Engineer: The target is a Nudix hydrolase domain-containing protein from the Terrabacteria group.

Target sequence: MVVSAGLLLHRTGPSGPEVFLAHMGGPFWRNRPRAWSIPKGLVEAGEQPDATALREFAEEIGVPAPVGAADLTDLGEFRQASGKRVRVFAAAASGFSVDTVRSNTVRLELPRGSGRFVEVPEVDDARWVGVDQARELVVAGQVPALDALVALGS

Starting minibinder: SLSPEEMLIKAVRTAESLEEFADAIEEVVKALARENGGDKVKVAKALKELLLKHSDDMTPLEADIVFFAIVRLLEENPDDVDLD

Folding the sequences together gives this model.
Amino acid sequence: MVVSAGLLLHRTGPSGPEVFLAHMGGPFWRNRPRAWSIPKGLVEAGEQPDATALREFAEEIGVPAPVGAADLTDLGEFRQASGKRVRVFAAAASGFSVDTVRSNTVRLELPRGSGRFVEVPEVDDARWVGVDQARELVVAGQVPALDALVALGS
Amino acid sequence: SLSPEEMLIKAVRTAESLEEFADAIEEVVKALARENGGDKVKVAKALKELLLKHSDDMTPLEADIVFFAIVRLLEENPDDVDLD
Repeated sequence: MVVSAGLLLHRTGPSGPEVFLAHMGGPFWRNRPRAWSIPKGLVEAGEQPDATALREFAEEIGVPAPVGAADLTDLGEFRQASGKRVRVFAAAASGFSVDTVRSNTVRLELPRGSGRFVEVPEVDDARWVGVDQARELVVAGQVPALDALVALGS
Repeated sequence: SLSPEEMLIKAVRTAESLEEFADAIEEVVKALARENGGDKVKVAKALKELLLKHSDDMTPLEADIVFFAIVRLLEENPDDVDLD
């Protein structure tokens, strides 16, 4: 079973709670509905999910997460349509901002041996989004994580 | 033996690298070609249907790899490929 871990940064915005989302990179995702995601990635062997969430945030966004493991609240696991599970950790980050995303690009030879390469950034945008708008923008399986975050603020 | 769709699902669930996934997608393309008499447009259409059906289960880069395979089959620019 494949398990991912993600970091859901949140803050109080002028119109209510906001969350920090990443836009999935590449030409397939450019015009797809629900192409935004909580920054996340696979938990490696021997790695704790909270460490994964912090590591993957740095890899995908291109800057270190503005919080450490002690700042995280574990929201639990959330199931995607495939049955894959994502462990989501929340943290407040009111002072965090990113002007330009500098995600790593992946360079792939497609097909292998052809001499033809493509470069695709894993993430091509990241920004703060109001939670209500975020419910419309994220991968559908992540909406319950947003609801869990809101419930904590009650 | 596995159908092209079953091959794709297996690649999504088990590939350990993007290169391994890309190789698996080339095998899916070959299987679709066998089913469609080598007609690249029919193969691209079938692969497009699989991409749209399963993209929620793919990582972002996996979906892009499948998309580039469609682009190659159609010999078009990525911006010109109609997924809908």

All structures and binding outcomes here are computed rather than measured.

Binder D64, in helix 4, rests against target G26 and hydrogen-bonds to the backbone of F28. Is D64W predicted to be the better binder?

Analyst: No, it is predicted to be far worse. The tryptophan cannot be placed reliably, so its contacts are unknown. Probably a bulky ring is a poor substitute for a small hydrogen-bonding group. The starting design remains the parent, the best so far.

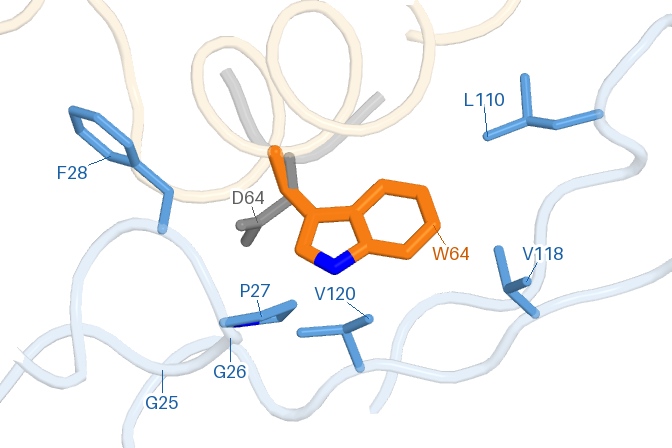
D64W near target G26, P27 and F28, with the old side chain gray, the new one orange and target residues blue. In every panel, a dashed line is a polar contact in that particular model; the description keeps to bonds found in a majority of the models.

Engineer: Binder V12, in helix 1, only grazes target K84. Is V12Q tolerated without loss of predicted affinity?

Analyst: Yes, and predicted affinity even improves, making this the parent. Q12 also just grazes K84, while binder R72 gains contact with target L110. The local contacts don't explain the gain.

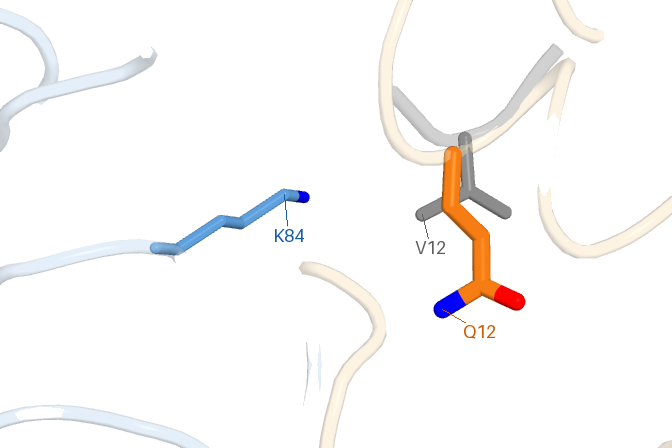
V12Q beside target K84.

Engineer: Binder D57, in helix 3, touches target A81 and S82 and hydrogen-bonds to their backbone. Would D57W be a gain or a loss?

Analyst: Neither, as modelled, so the parent stays. W57 touches A81 without the hydrogen bonds, and binder E19 reaches target R112. Those bonds appear dispensable.

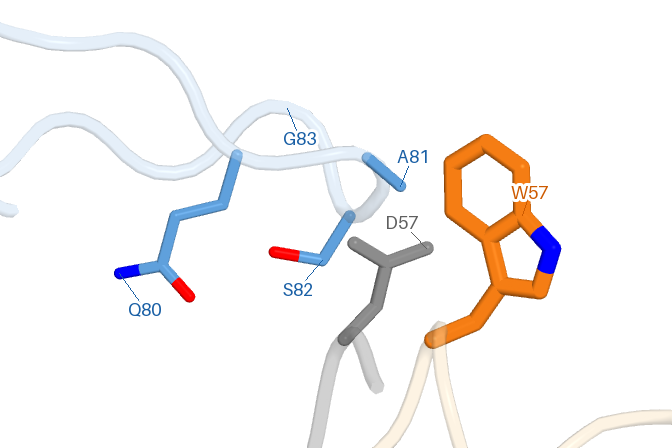
D57W beside target A81 and S82.

Engineer: Binder P60, in helix 4, lies against target M24 and W29, and its backbone hydrogen-bonds to W29. How would P60L fare?

Analyst: Likely worse than the parent. L60 keeps M24 and the hydrogen bond but loses the packing against W29. New contacts from binder R13 to target S82 and binder D64 to target V120 don't compensate. Leucine may be too large to sit well here.

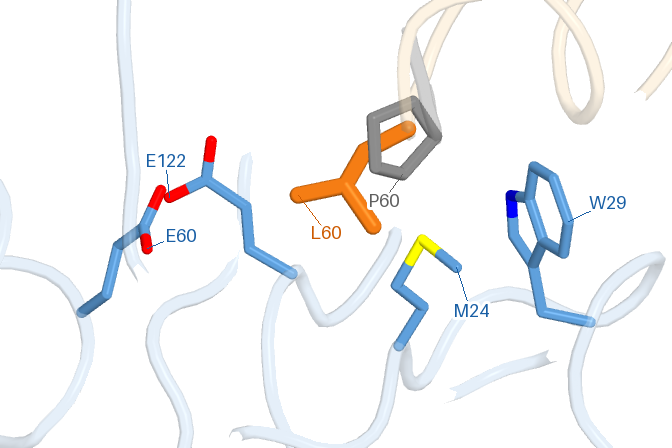
P60L with target M24 and W29.

Engineer: Binder F67, in helix 4, leans on target P27 and F28. Does F67Y give better predicted affinity than the parent?

Analyst: No, computed affinity is about equal, and F67 stays. Tyrosine keeps both partners, suggesting that the ring does the work and the hydroxyl adds little.

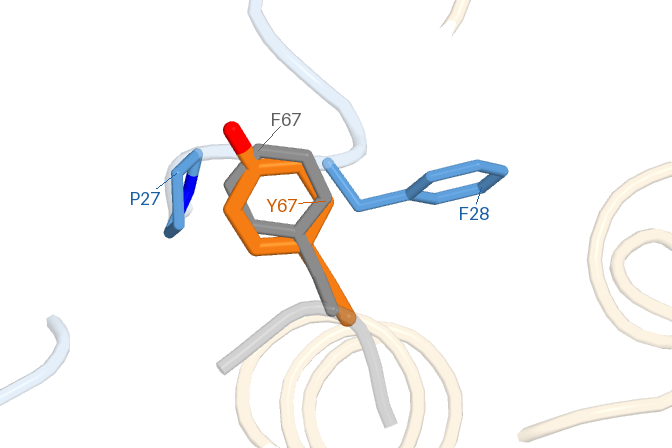
F67Y with target P27 and F28.

Engineer: Back to binder D64, which touches target G26 and bonds to the F28 backbone. True or false: D64Y changes predicted binding very little.

Analyst: False; predicted binding deteriorates sharply. Y64 meets target P27 and V120 instead, and the hydrogen bond is gone. Binder P60 loses target W29 and binder E26 loses target P111, although binder E19 and D23 gain packing against target R112. The large ring probably disturbs the surrounding fit.

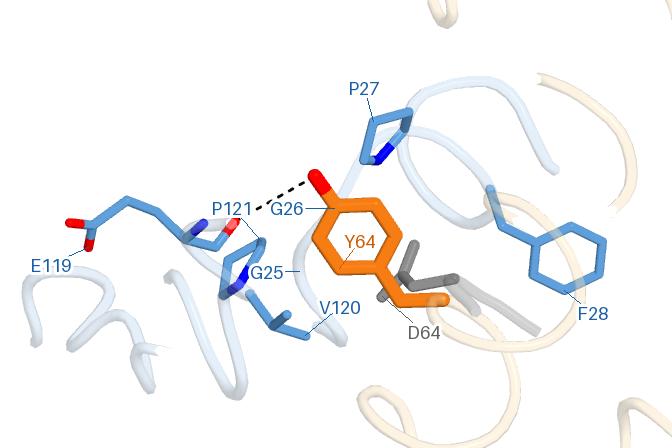
D64Y among target G26, P27, F28 and V120.

Engineer: In binder helix 2, L18 contacts target L108, and D23 forms a salt bridge with target R112. Is the design with L18W and D23Q predicted to bind better?

Analyst: No, it is predicted to be worse. W18 spans target V106 and L108, but Q23 scarcely reaches R112. Binder E26, P60 and I65 lose packing, while D57 and D64 gain some. Either the lost charge pair or the added bulk could be responsible.

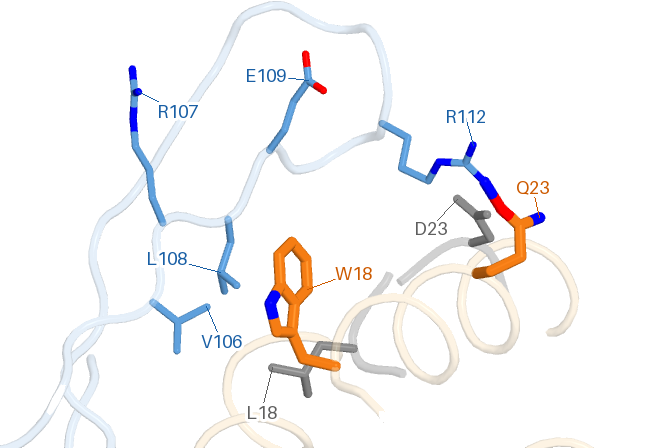
L18W and D23Q with target V106, L108 and R112.

Engineer: D64L puts a hydrophobic side chain where the binder's aspartate meets target G26 and the F28 backbone. Is it tolerated?

Analyst: No, predicted affinity drops. L64 touches target G26, P27, F28, W29 and V120, while binder L61 and F68 lose V120. Broader nonpolar contact apparently cannot replace the hydrogen bond.

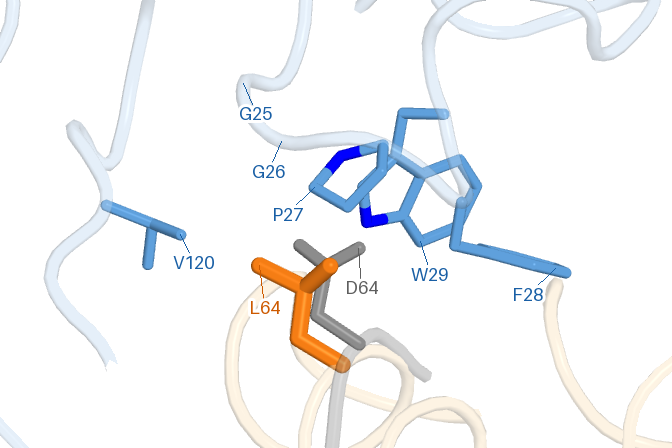
D64L among target G26, P27, F28, W29 and V120.

Engineer: Binder L18 touches target L108, and binder L83, in a loop, touches target F28. Would L18Y with L83F be a gain or a loss?

Analyst: Neither is predicted, so both leucines stay. Y18 adds target V106, and F83 keeps F28. Elsewhere binder E19 and S55 gain contacts while E26, P60 and L61 lose some, so the changes may cancel.

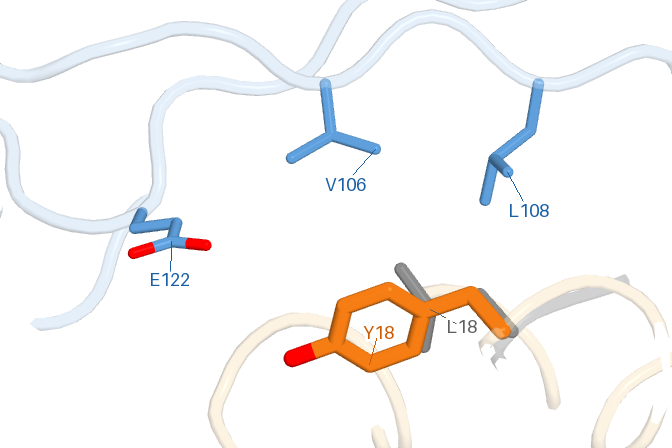
L18Y with target V106 and L108.

Engineer: Binder D57 still bonds to the backbone of target A81 and S82. Were the binder to carry D57N, how would it fare?

Analyst: Likely better than the parent, which it replaces. N57 rests on S82 without those bonds. The backbone of binder E19 gains a hydrogen bond to target R112, and binder L61 loses target E122. The contacts offer no clear explanation.

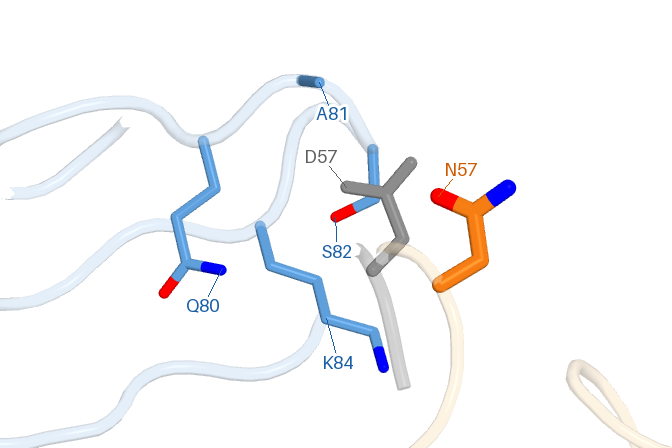
D57N near target A81, S82 and K84.

Engineer: In helix 4, binder L61 lies on target V106 and V120, and binder D64 meets target G26 and the F28 backbone. Do L61M and D64N together give better predicted affinity?

Analyst: Yes, modelled affinity is better, and both are carried forward. M61 keeps its partners and adds target E122. N64 keeps G26 and the F28 bond and adds a hydrogen bond to the target G25 backbone, while binder P78 reaches target P27. An amide can donate as well as accept hydrogen bonds, which may suit this stretch of backbone, but neither mutation can be credited alone.

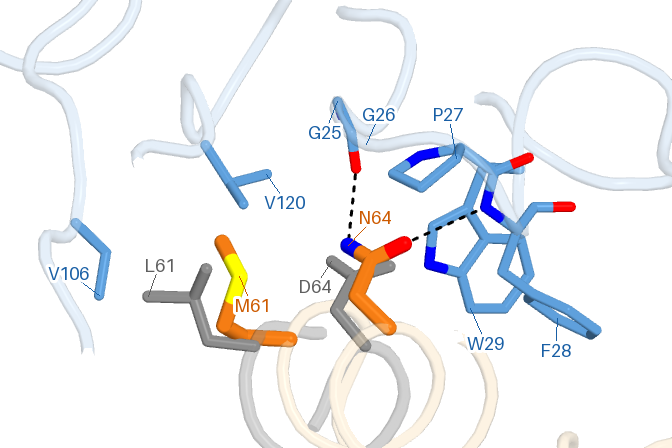
L61M and D64N with target G25, G26, F28, V106 and V120.

Engineer: In this parent, binder N57 only brushes target A81 and S82. True or false: the reversal N57D changes predicted binding very little.

Analyst: True, by the prediction, so N57 stays. D57 touches S82, and its backbone bonds to target K84, while binder P78 loses target P27. Asparagine's earlier advantage may depend on the surrounding sequence.

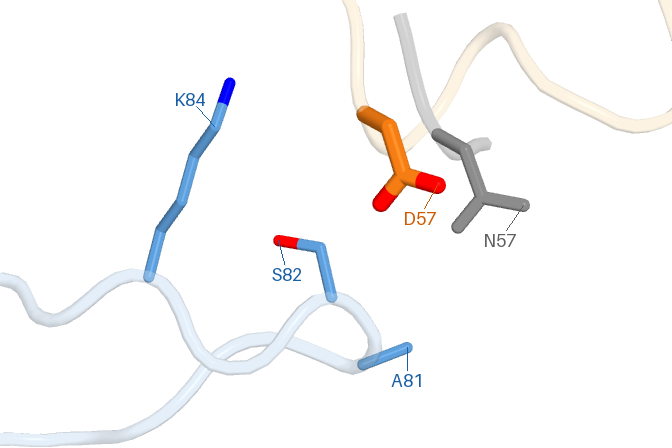
N57D near target A81, S82 and K84.

Engineer: Now pair N57D with P60A, replacing the binder proline that contacts target M24 and W29. Is that predicted to be the better binder?

Analyst: No, it is predicted to be comparable, and the parent stands. D57 bonds to the backbone of target A81 and S82, and A60 keeps all of proline's contacts. Unlike leucine, alanine preserves the packing against W29, consistent with a preference for small residues.

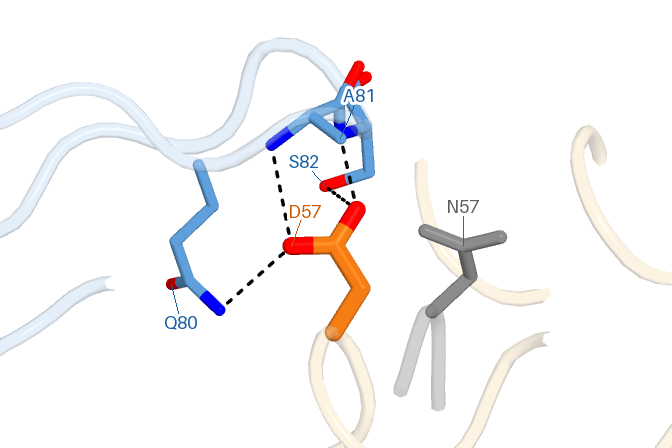
N57D beside target Q80, A81 and S82.

Engineer: Binder E26, in helix 2, sits against target P111. Is E26I tolerated?

Analyst: Yes, with predicted affinity essentially unchanged, though it isn't kept. I26 still touches P111, so that contact seems not to need a charge. Binder R72 gains a hydrogen bond to the target L110 backbone but approaches the like-charged target R116, and binder L18, E19 and F68 lose contacts.

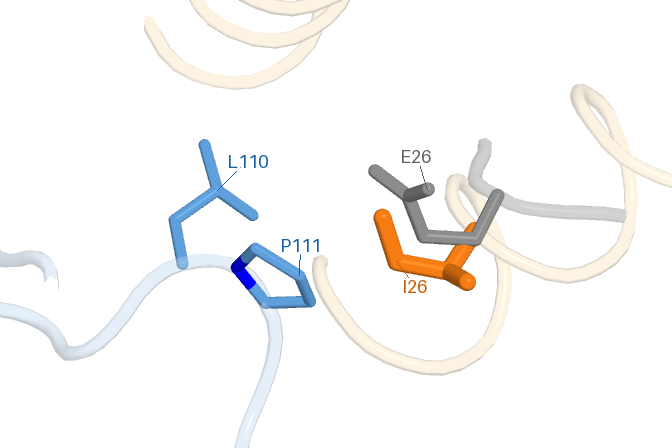
E26I with target L110 and P111.

Engineer: Binder F21, in helix 2, has no lasting contact with the target, and binder T59, in a loop, skims target K84. Would F21Y with T59S be a gain or a loss?

Analyst: Neither, as computed, so the parent is unchanged. Neither new residue engages the target consistently, which probably explains it. The salt bridge from binder D84 to target R32 disappears without evident cost.

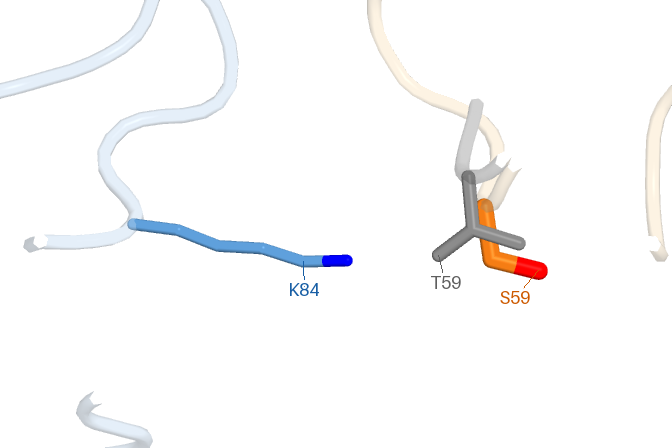
T59S near target K84.

Engineer: In helix 2, binder E20 hardly reaches target R112, while binder D23 forms a salt bridge with it. How would E20H with D23E fare?

Analyst: Likely on par with the parent, so neither is kept. H20 makes no stable contact, and E23 keeps the salt bridge while packing against R112. Binder E19 loses its backbone bond to that arginine. Either acid seems to serve at position 23.

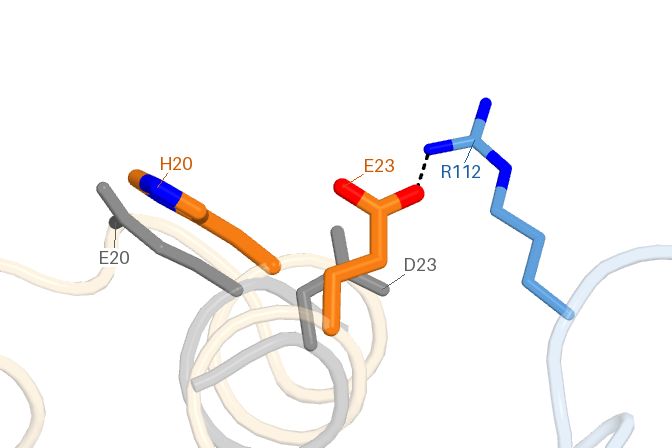
E20H and D23E with target R112.

Engineer: Binder N64 touches target G26 and bonds to the backbone of G25 and F28. Does N64M give better predicted affinity than the parent?

Analyst: No, expected affinity is poorer. M64 contacts target G26, P27, F28, W29 and V120 but makes neither hydrogen bond. As with leucine, extra packing seems a poor trade for polar bonds to the backbone.

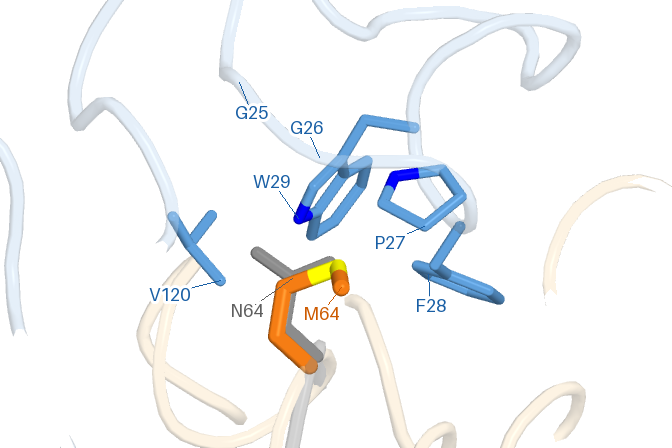
N64M among target G25, G26, F28, W29 and V120.

Engineer: Which design is best overall?

Analyst: The one carrying V12Q, D57N, L61M and D64N. It is predicted to bind far better than the start, and its interface is modelled with confidence.

Final sequence: SLSPEEMLIKAQRTAESLEEFADAIEEVVKALARENGGDKVKVAKALKELLLKHSDNMTPMEANIVFFAIVRLLEENPDDVDLD

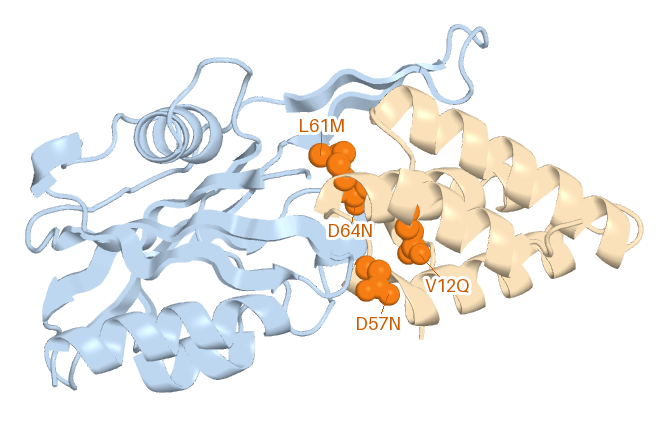
The final complex, with the target pale blue, the binder pale orange and side chains that differ from the start as orange spheres.

Engineer: What does this target want from a binder?

Analyst: The predictions favor a largely hydrophobic helix 4 with a small polar residue at binder position 64. Asparagine or aspartate there bonds to the target backbone, and the best design pairs asparagine with M61. Leucine and methionine at 64 are disfavored, and tryptophan and tyrosine strongly so. Binder position 60 appears to need a compact residue against target M24 and W29, proline or alanine rather than leucine.

Around these, binder L51, A63, F67 and L83 cover target F28, with tyrosine also accepted at 67. Binder L18, M61, I65 and F68 cover the hydrophobic target strands bearing V106, L108, L110, V118 and V120, though the roles of unmutated positions rest on modelled contacts alone.

At the edge, an acid at binder position 23 facing target R112 looks worth keeping, although the evidence comes from paired mutations. Binder positions 26 and 57 are permissive, and the predictions favor glutamine at 12 for no clear structural reason. Overall, they favor preserving the close fit and backbone hydrogen bonds around target G25 to W29 over adding bulk for more contact.